# Tuning a nanobody against a VOC domain protein

The target is a VOC domain-containing protein, possibly just one domain of it. The site is a helix and the loop that follows it, where hydrophobic side chains mix with acidic ones.

Target sequence: MPGIHHLELWVRDAGAAEPAWSWLLGRLGFVLDQVWPEGRSWSCGGAYLTLTESPNLSGDTHDRRRPGLNHVAFHGGTPDDVDVLMVEATEHGWTPLYADRYPRAGGPAHYAGWLEDVDGFKVEVVASGGAR

Starting nanobody: QVQLVETGGGLVQAGGSLRLSCAASGNISSIFIMGWFRQAPGKQRELVAAITVNGITVYADSVKGRFTISRDNTKGSVYLQMNSLKPEDTAVYYCAADVIRGTGKVTRYWGRGTQVTVSS

This is the structural model for those sequences.
Amino acid sequence: MPGIHHLELWVRDAGAAEPAWSWLLGRLGFVLDQVWPEGRSWSCGGAYLTLTESPNLSGDTHDRRRPGLNHVAFHGGTPDDVDVLMVEATEHGWTPLYADRYPRAGGPAHYAGWLEDVDGFKVEVVASGGAR
Amino acid sequence: QVQLVETGGGLVQAGGSLRLSCAASGNISSIFIMGWFRQAPGKQRELVAAITVNGITVYADSVKGRFTISRDNTKGSVYLQMNSLKPEDTAVYYCAADVIRGTGKVTRYWGRGTQVTVSS
């Protein structure tokens, strides 16, 4: 089956990161299905996302402006689903980005919200259809 | 800095109505969302309704069709009209305002809350 098999993100403390990511990924249809001392994994369909405390980690936070991962985008459901998620996110360890351009920060045909966690990872939640 | 003051709470019978008001003061030009959250004893604070500067409204499923949020951007005020109130609506209602900082990041400010009690 073609597609992304998984995404692995390195974090300093997987236990500390878990509540924010569990809230987000749970709202997006992922299921937390693996927990071990150095990591957590959530699956959705044929793909999964993993947070890992790698012994090879060279810093404490992610700098998304260096060459590498800028952000991860997820399907967010309807525009109403995205709106609710974006207003609730501040209570769950996520900071909205580009709020002055919400929901069209990604362009006029694109209905989405953007969030940053305490480790500097940026995520995008994209609505189906794009029209509101 | 933004300060928020809620008014309009009180005791009401089931089926009744209340109108909550929240006035923002300070640097209100940077506010892009205002809204209402509530917290019942022993429960986590939950979203009730929010409205953006552009008029996009968000409602929790439990209040859709009964509650209406509105905003006066020039006064920095937000209002929550609560109709057909039920005992489960009993909570402390908190006004919230989201402010954009110069870096594009958002800070959420909270009011002190106002008690709404719905008797059966």
């Amino acid at each position: 089956m073609p597609g992304i098999h998984h995404l692995e993100l390195w974090v300093r403390d997987a236990g500390a990161a878990e509540p924010a990511w569990s809230w987000l990924l749970g709202r997006l249809g992922f299921v937390l299905d693996q927990v071990w001392p150095e990591g957590r994994s959530w699956s959705c369909g044929g793909a999964y996302l993993t947070l890992t405390e790698s012994p090879n980690l060279s810093g404490d936070t992610h700098d998304r402006r260096r060459p590498g991962l800028n952000h991860v985008a997820f399907h967010g459901g309807t525009p109403d689903d995205v709106d609710v998620l974006m207003v609730e996110a501040t209570e769950h360890g996520w900071t909205p980005l580009y709020a002055d351009r919400y929901p069209r920060a990604g362009g006029p045909a694109h209905y989405a919200g953007w969030l940053e966690d305490v480790d500097g990872f940026k995520v995008e939640v994209v609505a189906s259809g794009g029209a509101r | 800095q933004v300060q928020l003051v809620e008014t309009g709470g009180g005791l009401v019978q089931a089926g009744g109505s209340l109108r909550l008001s929240c006035a923002a003061s300070g640097n209100i030009s940077s506010i892009f969302i205002m809204g209402w959250f509530r917290q019942a004893p022993g429960k986590q604070r939950e979203l009730v309704a929010a409205i953006t500067v552009n008029g996009i409204t968000v409602y929790a499923d439990s209040v859709k069709g009964r509650f209406t949020i509105s905003r006066d951007n020039t006064k920095g005020s937000v209002y929550l009209q609560m109709n057909s109130l039920k005992p489960e609506d009993t909570a402390v209602y908190y006004c919230a305002a989201d402010v954009i900082r110069g870096t594009g990041k958002v800070t959420r400010y909270w009011g002190r809350g106002t008690q709404v009690t719905v008797s059966s």

The structures and binding changes here are all computed, not measured. Residues are numbered sequentially along each chain, without an antibody numbering scheme. Every mutation is in the nanobody, and each variant builds on the running best, initially the starting design.

## A50S and R108Y

When A50S and R108Y are introduced, predicted binding is greatly weakened. In the starting design, A50 in CDR2 rests on target V87. R108 in CDR3 hydrogen-bonds to that valine's backbone, lies against target T90 and forms a salt bridge with target E91. Tyrosine cannot supply the charge, a plausible cost, but the variant has no reliable pose to inspect.

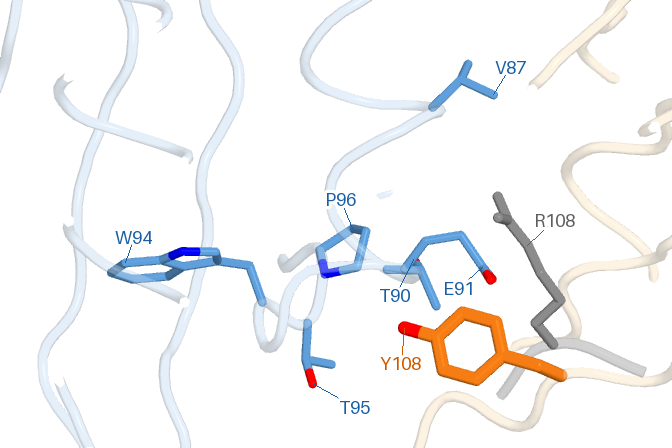
R108Y overlaid on the earlier pose near target V87, T90 and E91, with the old side chain gray, the new one orange and target residues blue. Dashes in these pictures mark polar contacts in a single prediction; the description keeps to bonds found in a majority of the models.

## T57S and K105T

What T57S and K105T do is sharply reduce predicted binding. T57 in CDR2 only grazes target R132, whereas K105 in CDR3 makes a salt bridge with target E116. Losing that charge pair seems the likelier cause, though no dependable complex emerges.

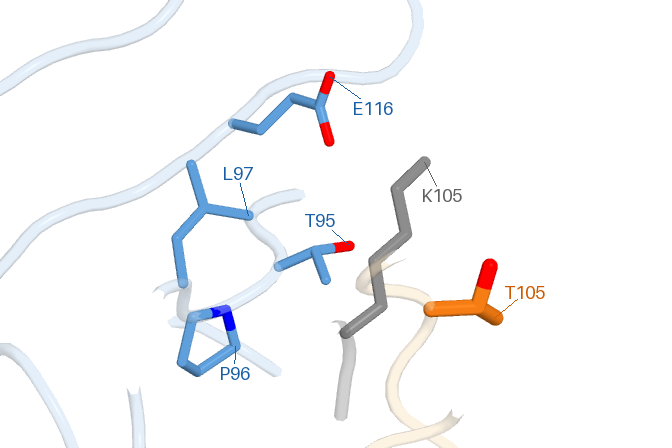
K105T beside target T95, L97 and E116.

## A50H and I100L

When A50H and I100L are modeled, the complex is strongly destabilized, and the nanobody's placement becomes uncertain. Histidine may be too bulky where A50 meets target V87, while leucine reshapes a CDR3 side chain that lies on target A99 and D100. The starting design stays.

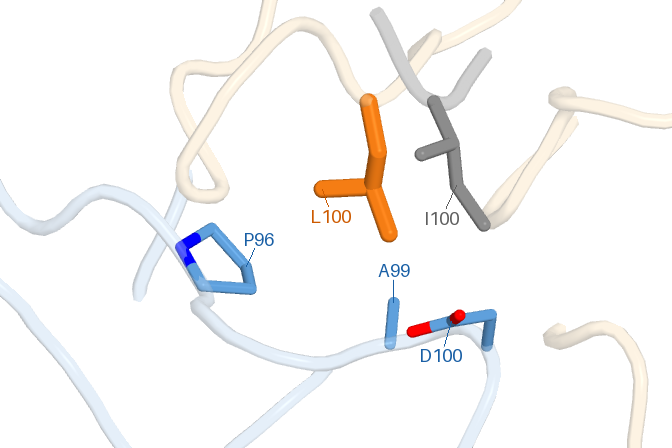
I100L near target P96, A99 and D100.

## F32W, K105R and V106T

With F32W, K105R and V106T introduced, predicted binding is greatly improved. In CDR1, F32 contacts target A99, and the larger tryptophan also reaches target P96 and Y102. R105 keeps the salt bridge to target E116 and adds packing against target T95 and L97, despite the nearby positive charge of target R64. T106 only brushes target P96, where valine packed.

The broader contacts at 32 and 105 probably explain the gain, though no mutation is isolated. All three carry forward.

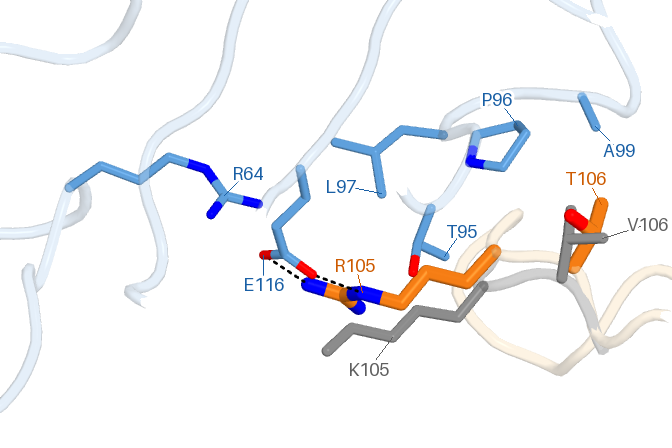
K105R and V106T among target R64, T95, P96, L97 and E116.

## S29F and T52L

What S29F and T52L do is give predicted binding a large boost. In CDR2, T52 has no lasting contact, but leucine reaches the ring of target Y102, a good hydrophobic match. Nanobody I33 also settles against target V87. Position 29 in CDR1 makes no consistent contact before or after, so its contribution is unclear. Both mutations join the running best.

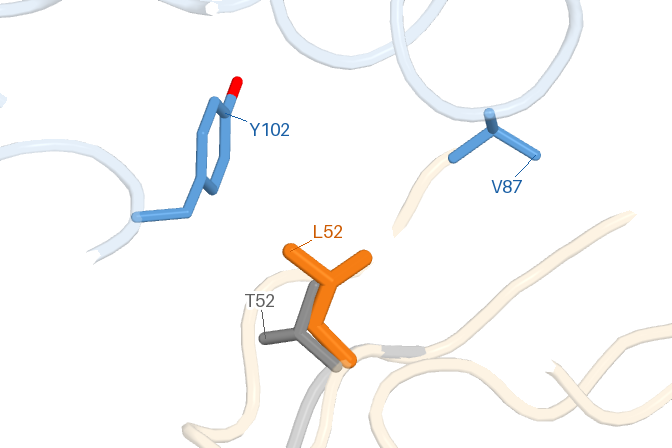
T52L with target V87 and Y102.

## N54G, V58W and T106F

Modeling N54G, V58W and T106F leaves the complex far less stable, with no trustworthy pose. N54 in CDR2 and T106 in CDR3 only skim the target's loop, while V58 in CDR2 sits against target D83 and V84. The new aromatics may crowd the interface, and glycine may loosen CDR2.

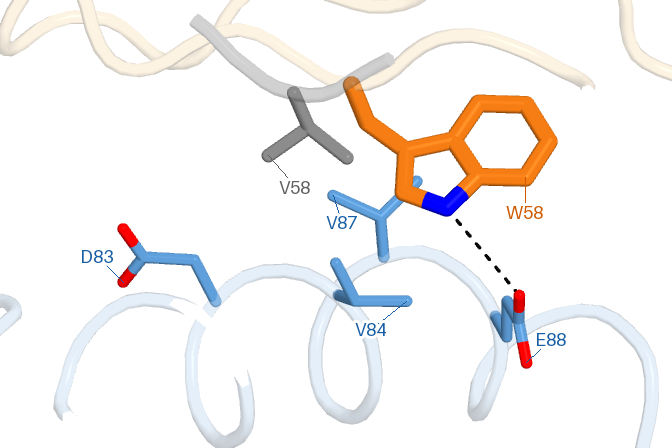
V58W near target D83, V84, V87 and E88.

## G104M and R108T

When G104M and R108T enter the running best, predicted binding is much weaker. G104 in CDR3 hydrogen-bonds, backbone to backbone, with target Y98 and A99, a close approach that a side chain could disturb. Threonine at 108 cannot replace the salt bridge to target E91. Without a settled pose, either remains a suspect.

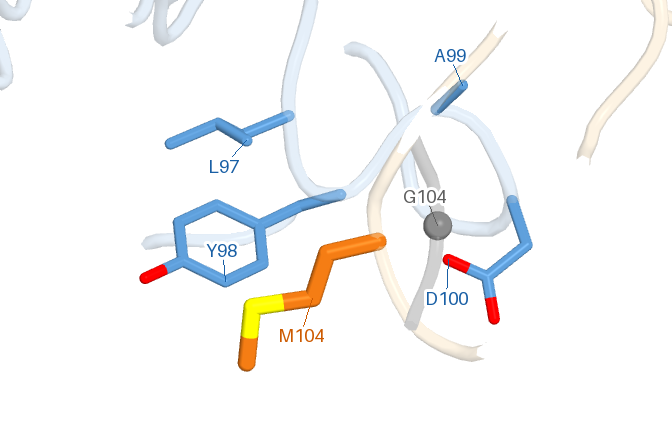
G104M beside target L97, Y98, A99 and D100.

## I33F and A50G

The effect of I33F and A50G is to reduce predicted binding. F33 in CDR1 still contacts target V87, but G50 loses alanine's hold on it. Nanobody W32 also slips off target P96, and nanobody I56 off target D83, although N54 in CDR2 gains a hydrogen bond to the backbone of target Y102. Redistributing bulk here seems to disturb the neighboring fit.

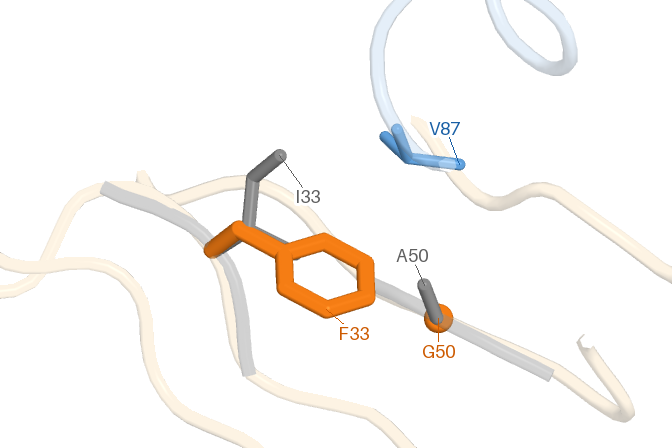
I33F and A50G around target V87.

## L52H and R108L

When L52H and R108L are modeled, the complex is severely destabilized and no clear binding mode remains. Histidine brings polarity where leucine met target Y102. Leucine at 108 can neither pair with target E91 nor donate a side-chain hydrogen bond to target V87. Both changes could contribute.

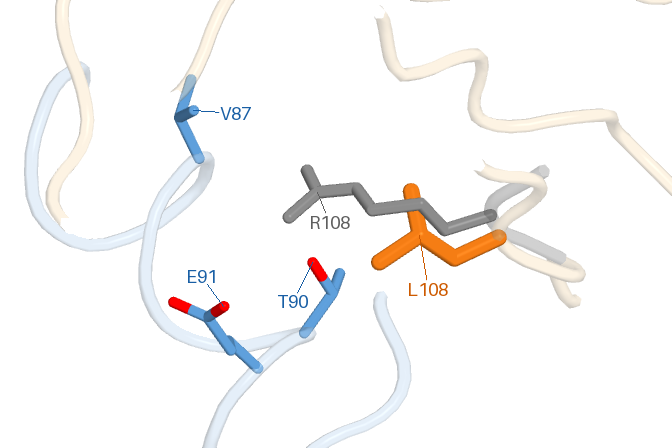
R108L near target V87, T90 and E91.

## A50N, R105P and R108Y

Introducing A50N, R105P and R108Y weakens predicted binding greatly. The arginines that paired with target E116 and E91 are gone, proline constrains the CDR3 backbone, and a polar amide replaces the methyl facing target V87. The pose is too uncertain to apportion blame.

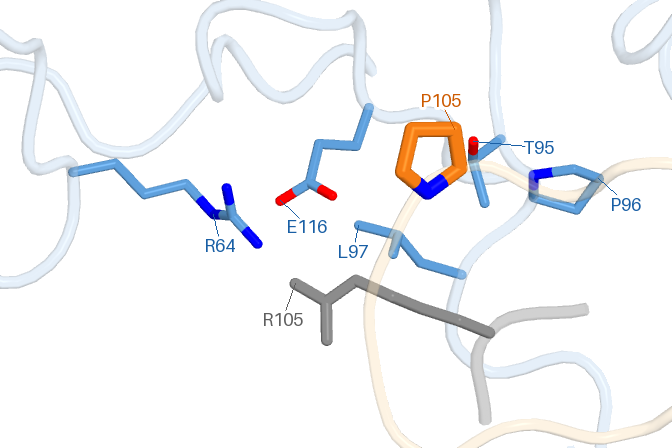
R105P overlaid on the earlier pose near target R64, T95, L97 and E116.

## I56V, G104V and R105I

What I56V, G104V and R105I do is cut predicted binding steeply. I56V shortens a CDR2 side chain that touches target D83. G104V adds a branched group where the backbones meet, and R105I removes the partner of target E116. These are plausible costs, with no convincing complex to confirm them.

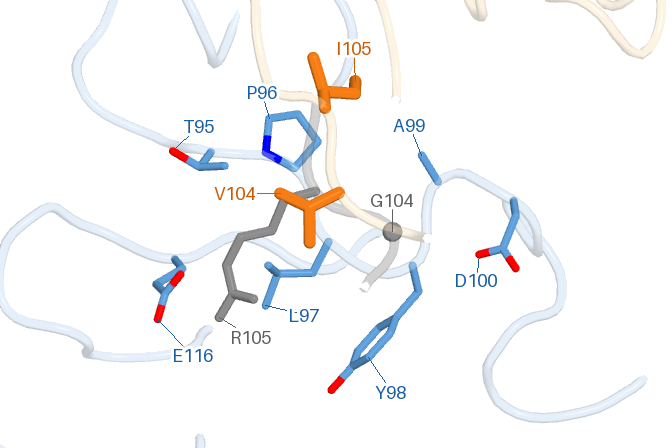
R105I and G104V along target L97, Y98, A99 and E116.

## T103K and G104E

With T103K and G104E modeled, the complex is destabilized. Position 103 in CDR3 stays peripheral, with lysine just grazing target Y98 and D100. E104 leans on target Y98 but gives up glycine's backbone hydrogen bonds, and nanobody R105 loses contact with target L97. Side-chain packing appears a poor trade for backbone pairing.

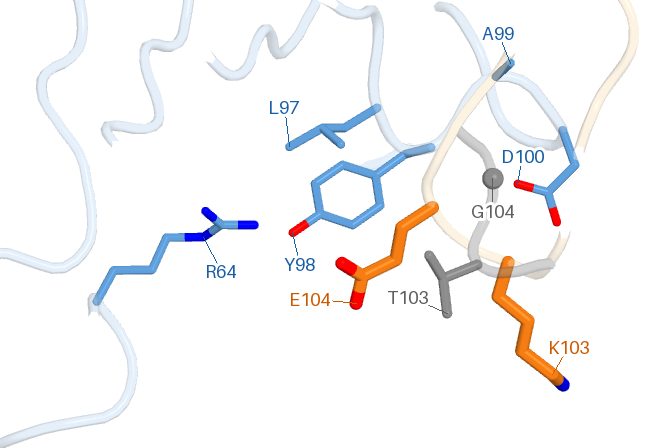
G104E and T103K near target Y98, A99 and D100.

## I100L and R105I

When I100L and R105I are introduced, predicted binding is weakened. L100 keeps the contacts with target A99 and D100. I105, however, loses the salt bridge to target E116 and only skims target T95, P96 and L97. Packing on target V87 by nanobody I33, and on target D83 by nanobody I56, also disappears. A new salt bridge from framework R45 to target E91 apparently cannot compensate.

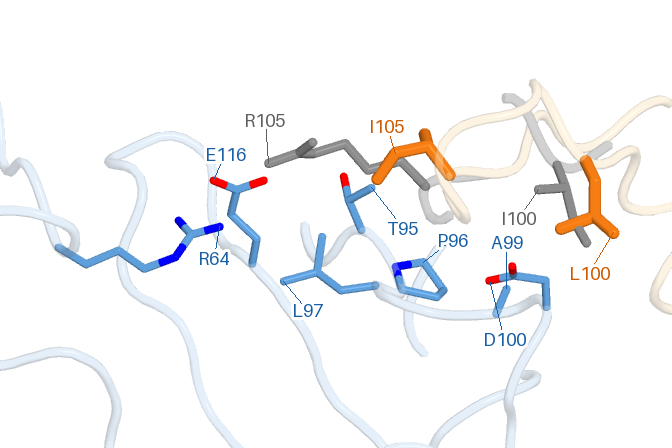
R105I and I100L with target T95, L97, A99, D100 and E116.

## I100L and R105K

What I100L and R105K do, basically, is leave predicted binding as it was. Lysine preserves the packing on target T95 and L97 and the salt bridge to target E116. This variant differs from the previous one only at 105, which points to the value of a long, positive side chain there. The running best keeps I100 and R105.

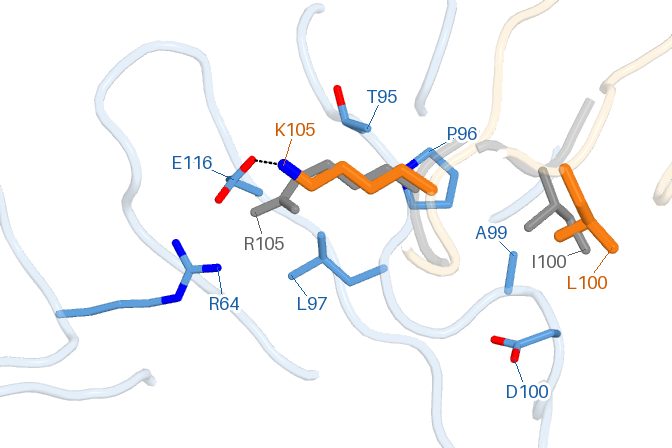
R105K and I100L with target T95, L97, A99, D100 and E116.

## W32F and G104N

When W32F and G104N are modeled, the complex is strongly destabilized. F32 still contacts target P96, A99 and Y102, but lacks the ring NH with which tryptophan, in the running best, hydrogen-bonds to the backbone of target A99. N104 retains backbone pairing with target Y98 but not A99, and nanobody R105 comes away from target L97. Poorer hydrogen bonding to this loop may explain the drop.

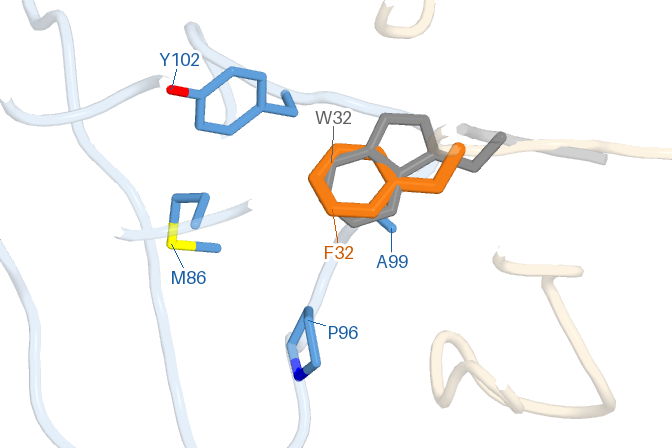
W32F among target M86, P96, A99 and Y102.

## L52W and V58F

Once L52W and V58F are introduced, predicted binding is far weaker. W52 spans target D83, V87 and Y102, while F58 keeps target V84 but loses D83. Nanobody N54 gains a hydrogen bond to the backbone of target Y102, nanobody K64 a salt bridge to target D80, and nanobody R108 packing on target V87.

Yet nanobody I33 and A50 leave target V87, and framework L47 leaves target E88. The larger rings may pry apart a snug fit that the new contacts cannot replace.

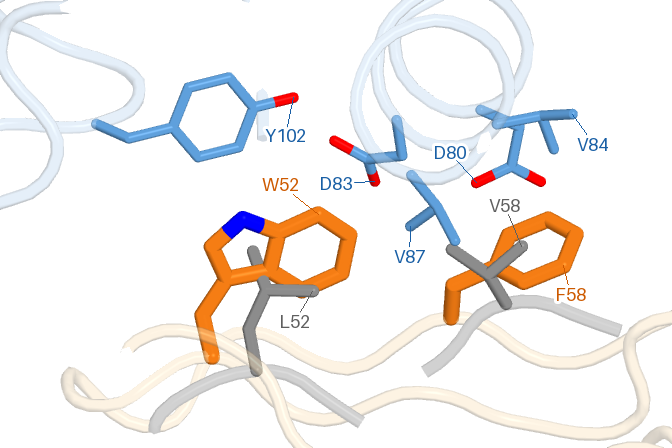
V58F and L52W near target D83, V84, V87 and Y102.

## The final design

The best design overall carries S29F, F32W, T52L, K105R and V106T. It is predicted to bind far better than the start, with a confidently modeled interface.

Final sequence: QVQLVETGGGLVQAGGSLRLSCAASGNIFSIWIMGWFRQAPGKQRELVAAILVNGITVYADSVKGRFTISRDNTKGSVYLQMNSLKPEDTAVYYCAADVIRGTGRTTRYWGRGTQVTVSS

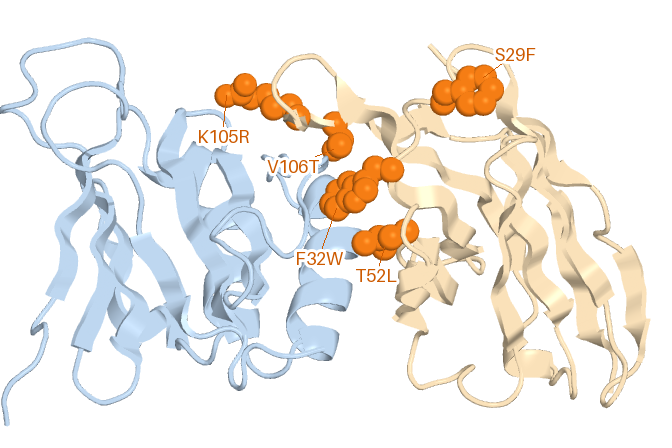
The final complex, with the target pale blue, the nanobody pale orange and the mutated side chains as orange spheres.

## What this target wants from a binder

Along the target's loop, the predictions favor tryptophan at nanobody position 32 for packing and hydrogen bonding, leucine at 52 against target Y102, isoleucine or leucine at 100, and glycine at 104 for backbone pairing. On the helix, they favor compact hydrophobic packing by nanobody I33, L47, A50, I56 and V58, with framework W110 against target E91.

They also favor positive partners for the target's glutamates: arginine or lysine at nanobody position 105 for target E116, and arginine at 108 for target E91.

The changes to avoid appear to be removing those charges, adding a side chain at 104, replacing A50, and putting aromatic rings at 52 or 58. Each of these comes paired with other mutations, so the advice rests mostly on recurring patterns in the predictions.